The surface this binder covers consists mostly of β-strands and their connecting loops, where isoleucines, a tryptophan and a tyrosine lie beside serines, threonines and exposed backbone. It belongs to an ATP/GTP-binding protein from Propionibacteriales, and the sequence used may be a single domain. All structures and effects on binding described here are computational predictions, not measurements.

Target sequence: MRTLVAQLKVPQPEIHVGPDPSVNEWNMAVVGLPLWLWTDAPRERNTSASGGGITIDINARLDSIAYDMGDGNQVVCADWTPRPTQVSPVDAPSPTCGYTYQRPSLPRGDYTVTATARWTAHWSALGYSGSVPLSSTASRDLPVGELQAVVRR

Starting binder sequence: NPEATEEQRNEMKSHIMEQLGEGVNVDKISVQVAQDKLQEQQAFAKSFREEVDRKNGPESWRQVARDLEEFAREFKGRVRAAEERERERERRQ

Structure prediction before any mutation:
Amino acid sequence: MRTLVAQLKVPQPEIHVGPDPSVNEWNMAVVGLPLWLWTDAPRERNTSASGGGITIDINARLDSIAYDMGDGNQVVCADWTPRPTQVSPVDAPSPTCGYTYQRPSLPRGDYTVTATARWTAHWSALGYSGSVPLSSTASRDLPVGELQAVVRR
Amino acid sequence: NPEATEEQRNEMKSHIMEQLGEGVNVDKISVQVAQDKLQEQQAFAKSFREEVDRKNGPESWRQVARDLEEFAREFKGRVRAAEERERERERRQ
Repeated sequence: MRTLVAQLKVPQPEIHVGPDPSVNEWNMAVVGLPLWLWTDAPRERNTSASGGGITIDINARLDSIAYDMGDGNQVVCADWTPRPTQVSPVDAPSPTCGYTYQRPSLPRGDYTVTATARWTAHWSALGYSGSVPLSSTASRDLPVGELQAVVRR
Repeated sequence: NPEATEEQRNEMKSHIMEQLGEGVNVDKISVQVAQDKLQEQQAFAKSFREEVDRKNGPESWRQVARDLEEFAREFKGRVRAAEERERERERRQ
């Protein structure tokens, strides 16, 4: 008995930010400091299903991620770069995908950042074929604050 | 292969439906995952219908298109019910 190879799953776009509040020295994203936005989600997924002499192929590509930043603004990125541990200057913006908050969420709470990944999937079987737009979403809470008495150099 | 047998069409439909989450229990996954699955089903059914129309496909293939559309409609009902249960749960807490 032949079983299907895999079910099509477009991955949710796990949201990474840098400098990440969970590990940075401020425990928050900083107003005025450019954030880098990225995901580890793969850029391509290929699946096929076979049985009874029939094969269906589905090839999905990740086209872009739209971020609702939680403050009324949106960023759409077609590419992204993980922030390196060391960045010079420390406030260098992402070359590909970033955002700089203008107002804090603290002390009221966190912004909710929502990423929507947009995929194009091509399918084919038995001489039929088509193109399908697909999407997936993920969210995270992001504390955003201002650096007070911290001296900017 | 323009003239697929009924068995081949049923197998193709079955493979498509499995790839789109046939048998998924909407109460065992997050509402967001269920909504994403519904979107995939609707988009795929639409794409399939459009391709059948473009190729001026015979009634047998148009029936497959209708079956995929019905699959999506039935799944939608389950997703809407799950959304309502989630809202009620939140109100009680």

The binder is a helical miniprotein of 93 residues. Helix 1 lies over the target's Ile54 and Ile56, helix 2 runs along the target stretch from Trp123 to Ser135, and helix 3 rests Trp61 on the target's Leu126 and Tyr128. Each variant is built on, and compared with, the working design, meaning the best one so far.

The first variant is Glu40Asn, in helix 2, where the glutamate lies against the target's Leu134. Predicted affinity rises sharply, and this becomes the working design. Asn40 keeps that contact and adds a hydrogen bond to the backbone of the target's Ser135, while the binder's Asp36 gains one to the target's Thr137. The shorter, neutral amide can donate a hydrogen bond as well as accept one, which probably suits exposed strand backbone better than a carboxylate does.

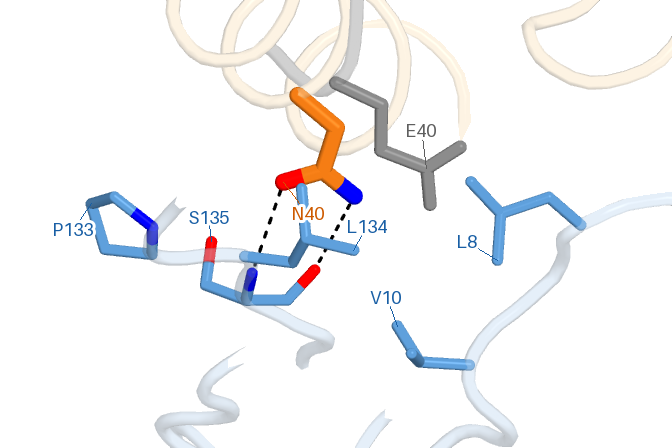
Glu40Asn, with the old side chain in gray, the new one in orange, and target residues including Leu134 and Ser135 in blue. The close-ups each come from a single predicted structure, whose polar contacts are dashed; the discussion ignores those that don't recur across predictions.

Glu11Leu in helix 1 comes paired with Gln39Arg in helix 2. In the working design, Glu11 only grazes the target's Arg2, and Gln39 its Arg118 and Ser135. The pair is predicted to be beneficial, and both mutations are kept. Leu11 settles against the target's Ala49, Ser50, Gly51, Ile54 and Ile56, and Arg39 hydrogen-bonds to its Ser135. Covering a largely nonpolar patch with leucine is a plausible gain, though this variant cannot divide the credit.

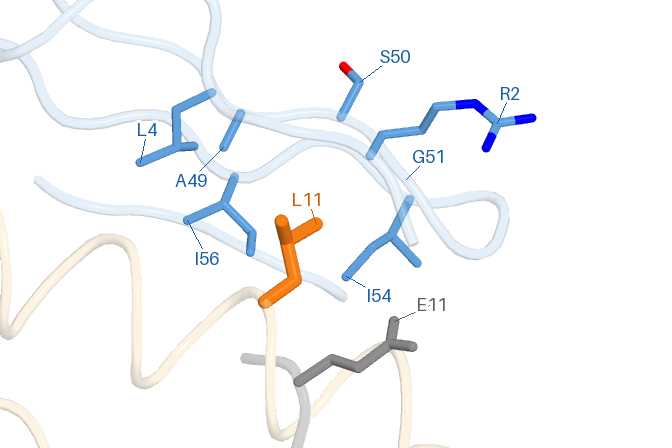
Glu11Leu beside the target's Ala49, Ser50, Gly51, Ile54 and Ile56.

Asp36Glu lengthens a helix 2 side chain that touches the target's Ser136 and hydrogen-bonds to both the backbone and side chain of its Thr137. The mutation is predicted to be neutral and is not adopted. Glu36 shifts onto the target's Ser135 and Ser136, giving up the bonds to Thr137, and the binder's Arg39 loses its bond too. These polar links may therefore add little.

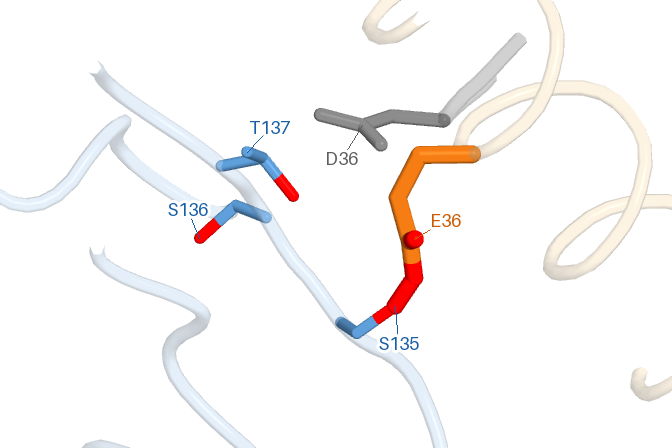
Asp36Glu with the target's Ser135, Ser136 and Thr137.

Leu11Tyr puts an aromatic ring where leucine covers the target's Ala49 to Gly51, Ile54 and Ile56. Predicted affinity hardly moves, so leucine stays. Tyr11 still reaches the target's Gly51 and both isoleucines, though no longer Ala49 or Ser50. Covering the isoleucines seems to matter more than the exact shape of the side chain.

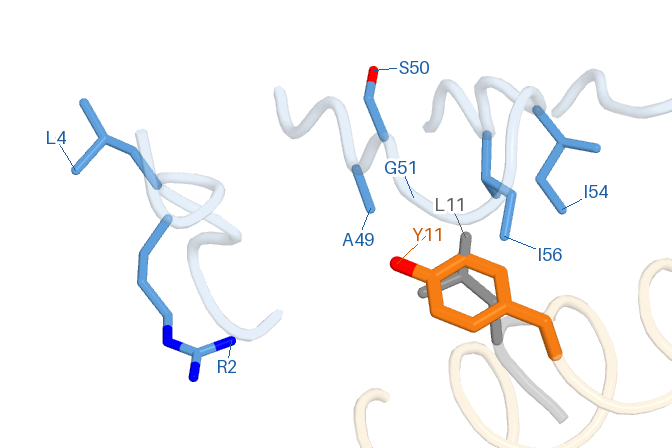
Leu11Tyr near the target's Ala49, Gly51, Ile54 and Ile56.

Phe44Trp and Val52Trp enlarge two nonpolar residues of helix 2. Phe44 sits among the target's Ile58, Trp123 and Val132, and Val52 leans on its Tyr128. The calculation strongly disfavors this variant, and it is dropped. The binder can no longer be placed reliably on the target, so there are no new contacts to interpret. Crowding by one or both indole rings is a reasonable guess.

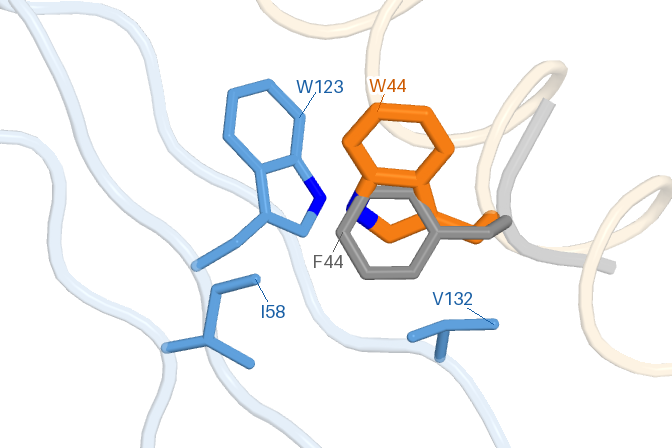
Phe44Trp, overlaid on the earlier design's pose, with the target's Ile58, Trp123 and Val132.

Glu51His and Val52Lys alter neighbors late in helix 2. Glu51 contacts the target's Trp123, Tyr128 and Ser129, hydrogen-bonding to the Ser129 backbone, and Val52 meets the same tyrosine. Together the mutations are predicted to be harmful, and neither is kept. His51 touches only the target's Trp123, while Lys52 finds no lasting partner. Lost packing on the tyrosine and the missing backbone bond could each contribute.

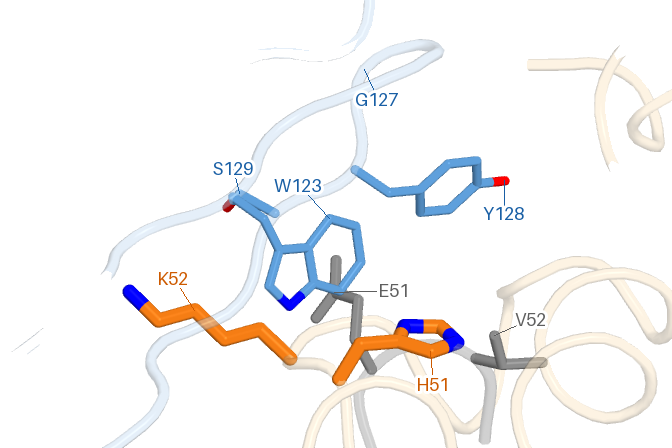
Glu51His and Val52Lys with the target's Trp123, Tyr128 and Ser129.

Gln19His is tried alongside Asp36Glu. Gln19, in helix 1, touches the target's Gln7, Leu8 and Thr47 and bonds to the Leu8 backbone, while Asp36 bonds to the target's Thr137. Predicted affinity falls, leaving the working design unchanged. His19 keeps the backbone bond but loses the target's Thr47, and Glu36 this time retains the bonds to Thr137. Since Asp36Glu alone appears neutral, suspicion falls on the histidine, whose rigid ring may fit less well than a flexible amide.

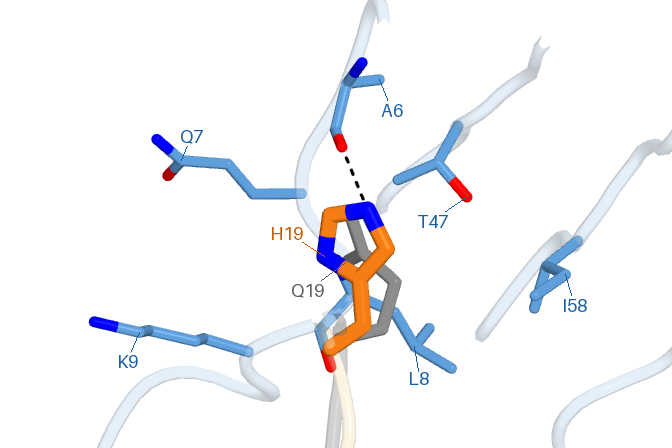
Gln19His among the target's Gln7, Leu8 and Thr47.

Leu11Glu returns the starting residue to the position where leucine spans the target's Ala49, Ile54 and Ile56 patch. The reversal is predicted to be deleterious and is discarded. Glu11 merely brushes the target's Gly51, probably because a carboxylate prefers water to a nonpolar surface. With the binder's Arg39 still present, this comparison shows that Leu11 makes its own contribution to predicted affinity.

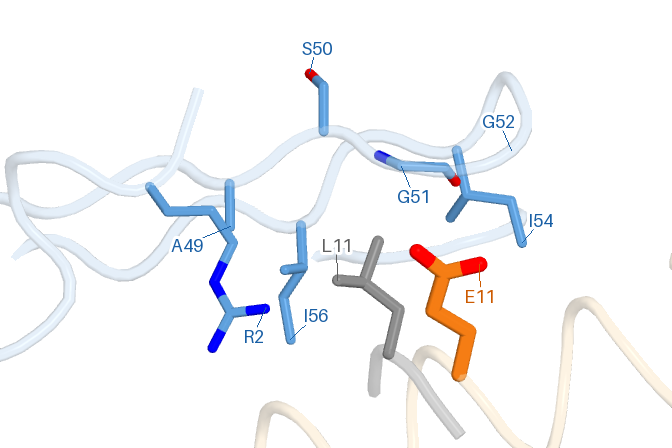
Leu11Glu with the target's Ala49, Gly51, Gly52, Ile54 and Ile56.

Gln8Asp changes a helix 1 residue that rests on the target's Ile54 and hydrogen-bonds to the backbone of its Gly52. The calculation disfavors it, and glutamine remains. Asp8 still touches the isoleucine, but both it and the binder's Glu7 lack the bonds to the target's Gly52. A short, charged side chain may be poorly tolerated so close to a nonpolar residue.

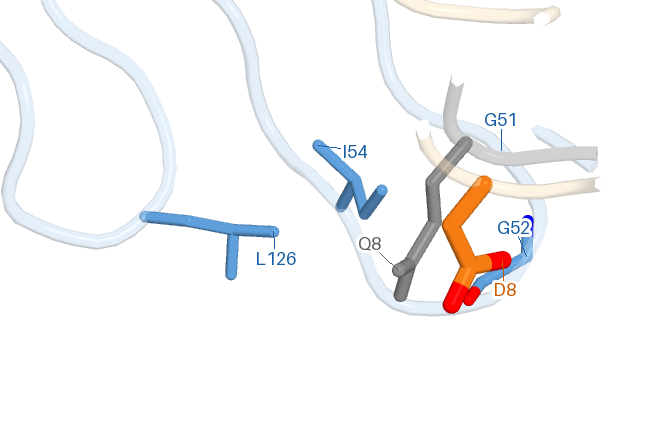
Gln8Asp next to the target's Gly52 and Ile54.

Asp36Ser and Asn40Thr place small hydroxyl side chains on successive turns of helix 2. Asp36 hydrogen-bonds to the target's Thr137, and Asn40 to the backbone of its Ser135. Predicted affinity drops, and the pair is set aside. Ser36 scarcely reaches the target, while Thr40 touches the target's Leu134 without making the backbone bond. Both may be too short to bond to the strand, though their effects cannot be separated.

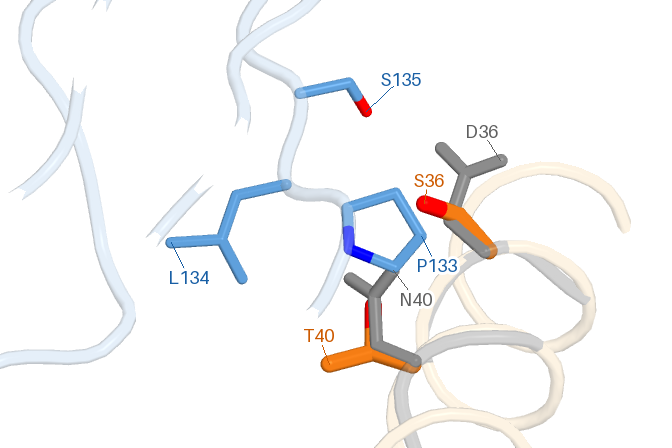
Asp36Ser and Asn40Thr, with the old binder overlaid on the new pose, near the target's Pro133, Leu134 and Ser135.

Met12Ile exchanges a flexible helix 1 side chain, in contact with the target's Ile56 and Ala125, for a branched one. It is predicted to be helpful and joins the working design. Ile12 lies against the target's Ile54 and Ala125, and the binder's Ile16 now meets the target's Ile56. The more compact residue probably lets the helix nest more closely into this nonpolar surface.

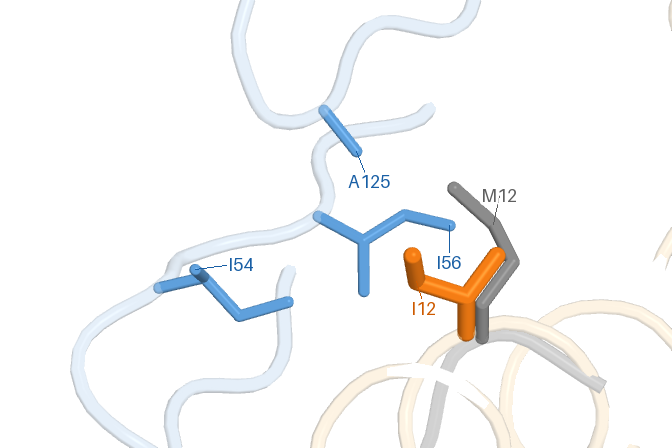
Met12Ile with the target's Ile54, Ile56 and Ala125.

Ile16His brings a polar ring to the next turn of helix 1, where isoleucine touches the target's Ile56. Predicted affinity falls steeply, so Ile16 is retained. His16 contacts the target's Trp123 instead, and the binder's Ile12 loses the target's Ile54. The likely cost is burying polar nitrogens among hydrophobic residues while disturbing the packing nearby.

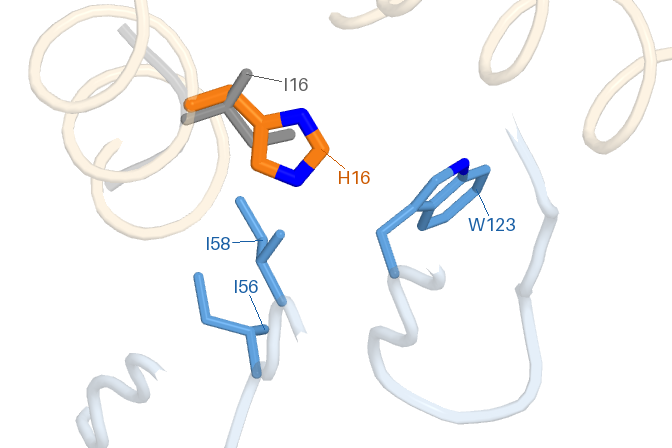
Ile16His near the target's Ile56, Ile58 and Trp123.

Gln8Met removes the amide from a residue that bonds to the target's Gly52 backbone and touches its Ile54. The mutation is predicted to be harmless, but brings no gain and is not carried forward. Met8 keeps only the isoleucine contact. The hydrogen bond thus looks dispensable, suggesting that aspartate's earlier penalty comes from its charge or short reach.

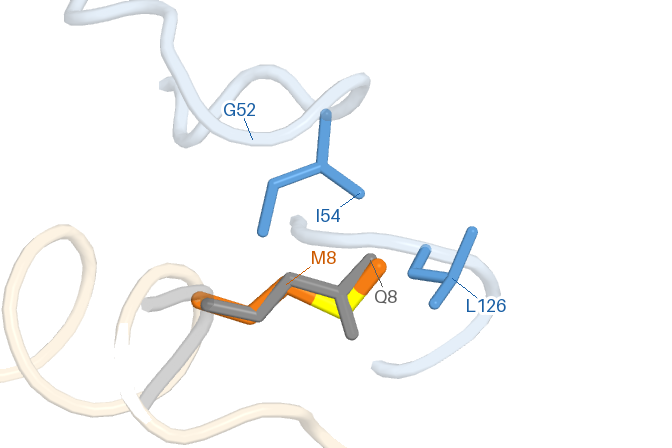
Gln8Met beside the target's Gly52, Ile54 and Leu126.

Gly57Ala adds a methyl group in the binder's loop between helices 2 and 3, where glycine just skims the target's Tyr128. The calculation has no real preference, and glycine stays. Ala57 does rest against the tyrosine, but so small a contact at the rim apparently counts for little.

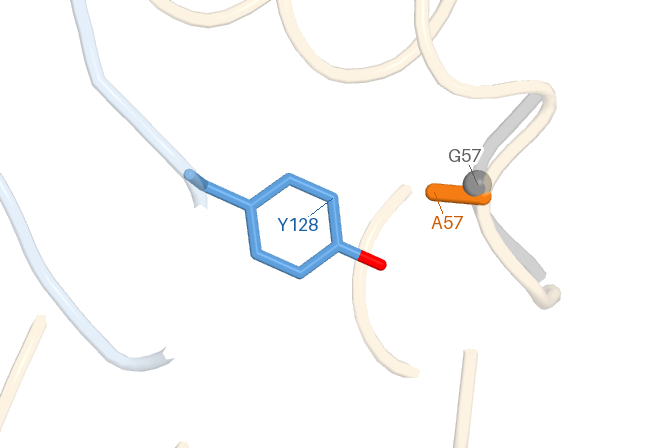
Gly57Ala and the target's Tyr128.

Gln32Asn and Glu51Lys lie toward opposite ends of helix 2. Gln32 touches the target's Thr137, while Glu51 contacts its Trp123 and Tyr128 and bonds to its Ser129 backbone. The combination is predicted to be deleterious and is not kept. Asn32 nearly loses contact, and Lys51 lies along the target's Trp123, Ser129 and Gly130 without the bond or the tyrosine contact. This echoes the His51 variant and hints that glutamate suits the position, although each case includes another mutation.

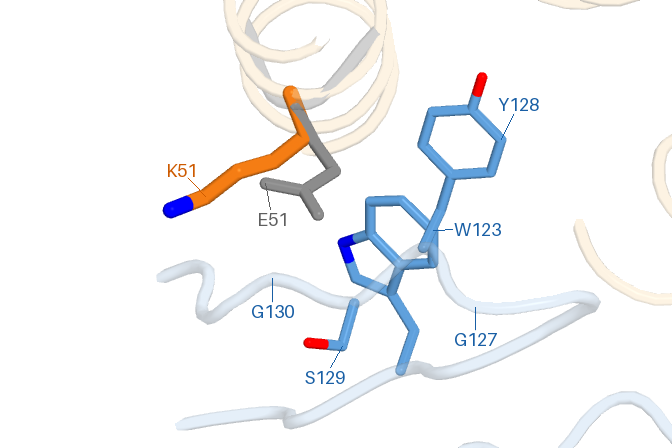
Glu51Lys with the target's Trp123, Tyr128, Ser129 and Gly130.

Arg39His and Asn40Tyr replace adjacent helix 2 residues that both hydrogen-bond to the target's Ser135. The variant is predicted to be very harmful and is rejected. His39 makes no stable contact, and Tyr40 lies on the target's Val132 and Leu134 with no backbone bond. Helix 1 also loses contacts at Leu11 and His15, so the bulky tyrosine may shift the whole binder, though the histidine could share the blame.

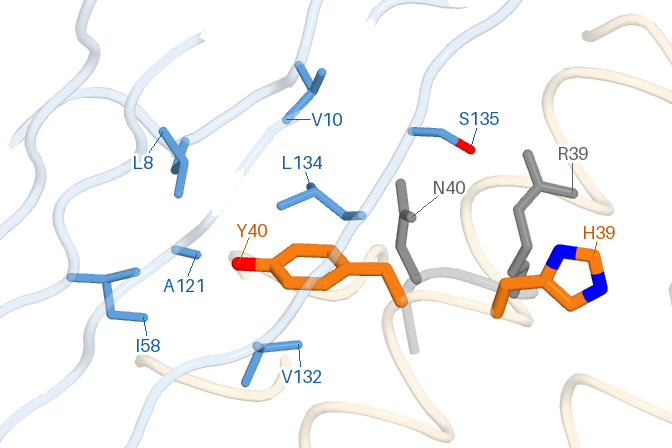
Arg39His and Asn40Tyr near the target's Val132, Leu134 and Ser135.

The best design overall carries Glu11Leu, Met12Ile, Gln39Arg and Glu40Asn. Its predicted affinity is far above that of the start, and its interface is modelled with confidence.

Final binder sequence: NPEATEEQRNLIKSHIMEQLGEGVNVDKISVQVAQDKLRNQQAFAKSFREEVDRKNGPESWRQVARDLEEFAREFKGRVRAAEERERERERRQ

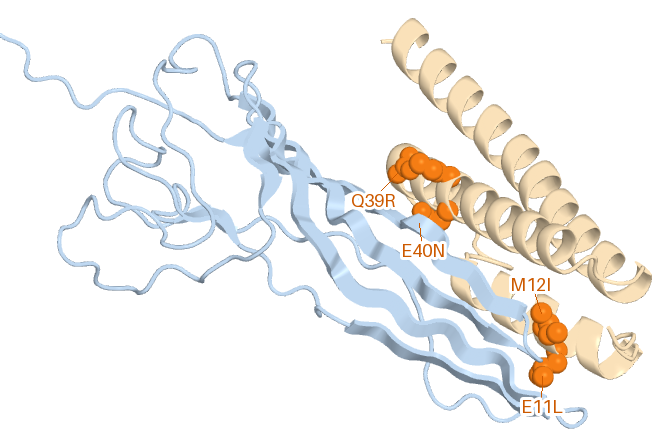
The whole final complex, with the target in pale blue, the binder in pale orange, and side chains that differ from the start as orange spheres.

Against this target, the predictions favor a nonpolar center flanked by polar side chains that reach the target's backbone. On binder helix 1, that means leucine or tyrosine at position 11 and isoleucines at 12 and 16, covering the target's Ile54, Ile56 and Ala125. Glutamine or methionine serves at binder position 8, and glutamine appears preferable to histidine at 19.

On helix 2, the clearest preference is for Asn40, whose small amide bonds to the target's Ser135 backbone. The binder's Phe44, Glu51 and Val52, around the target's Trp123 and Tyr128, are worth preserving, though the evidence comes from paired mutations. Binder position 36 accepts either acidic residue, and the separate value of Arg39 is unresolved.

The calculation disfavors carboxylates at binder positions 8 and 11 and, strongly, histidine at 16. It also disfavors the combinations that remove the backbone bonds from positions 40 or 51, and heavily penalizes those that bring large aromatic rings to position 40 or to 44 and 52.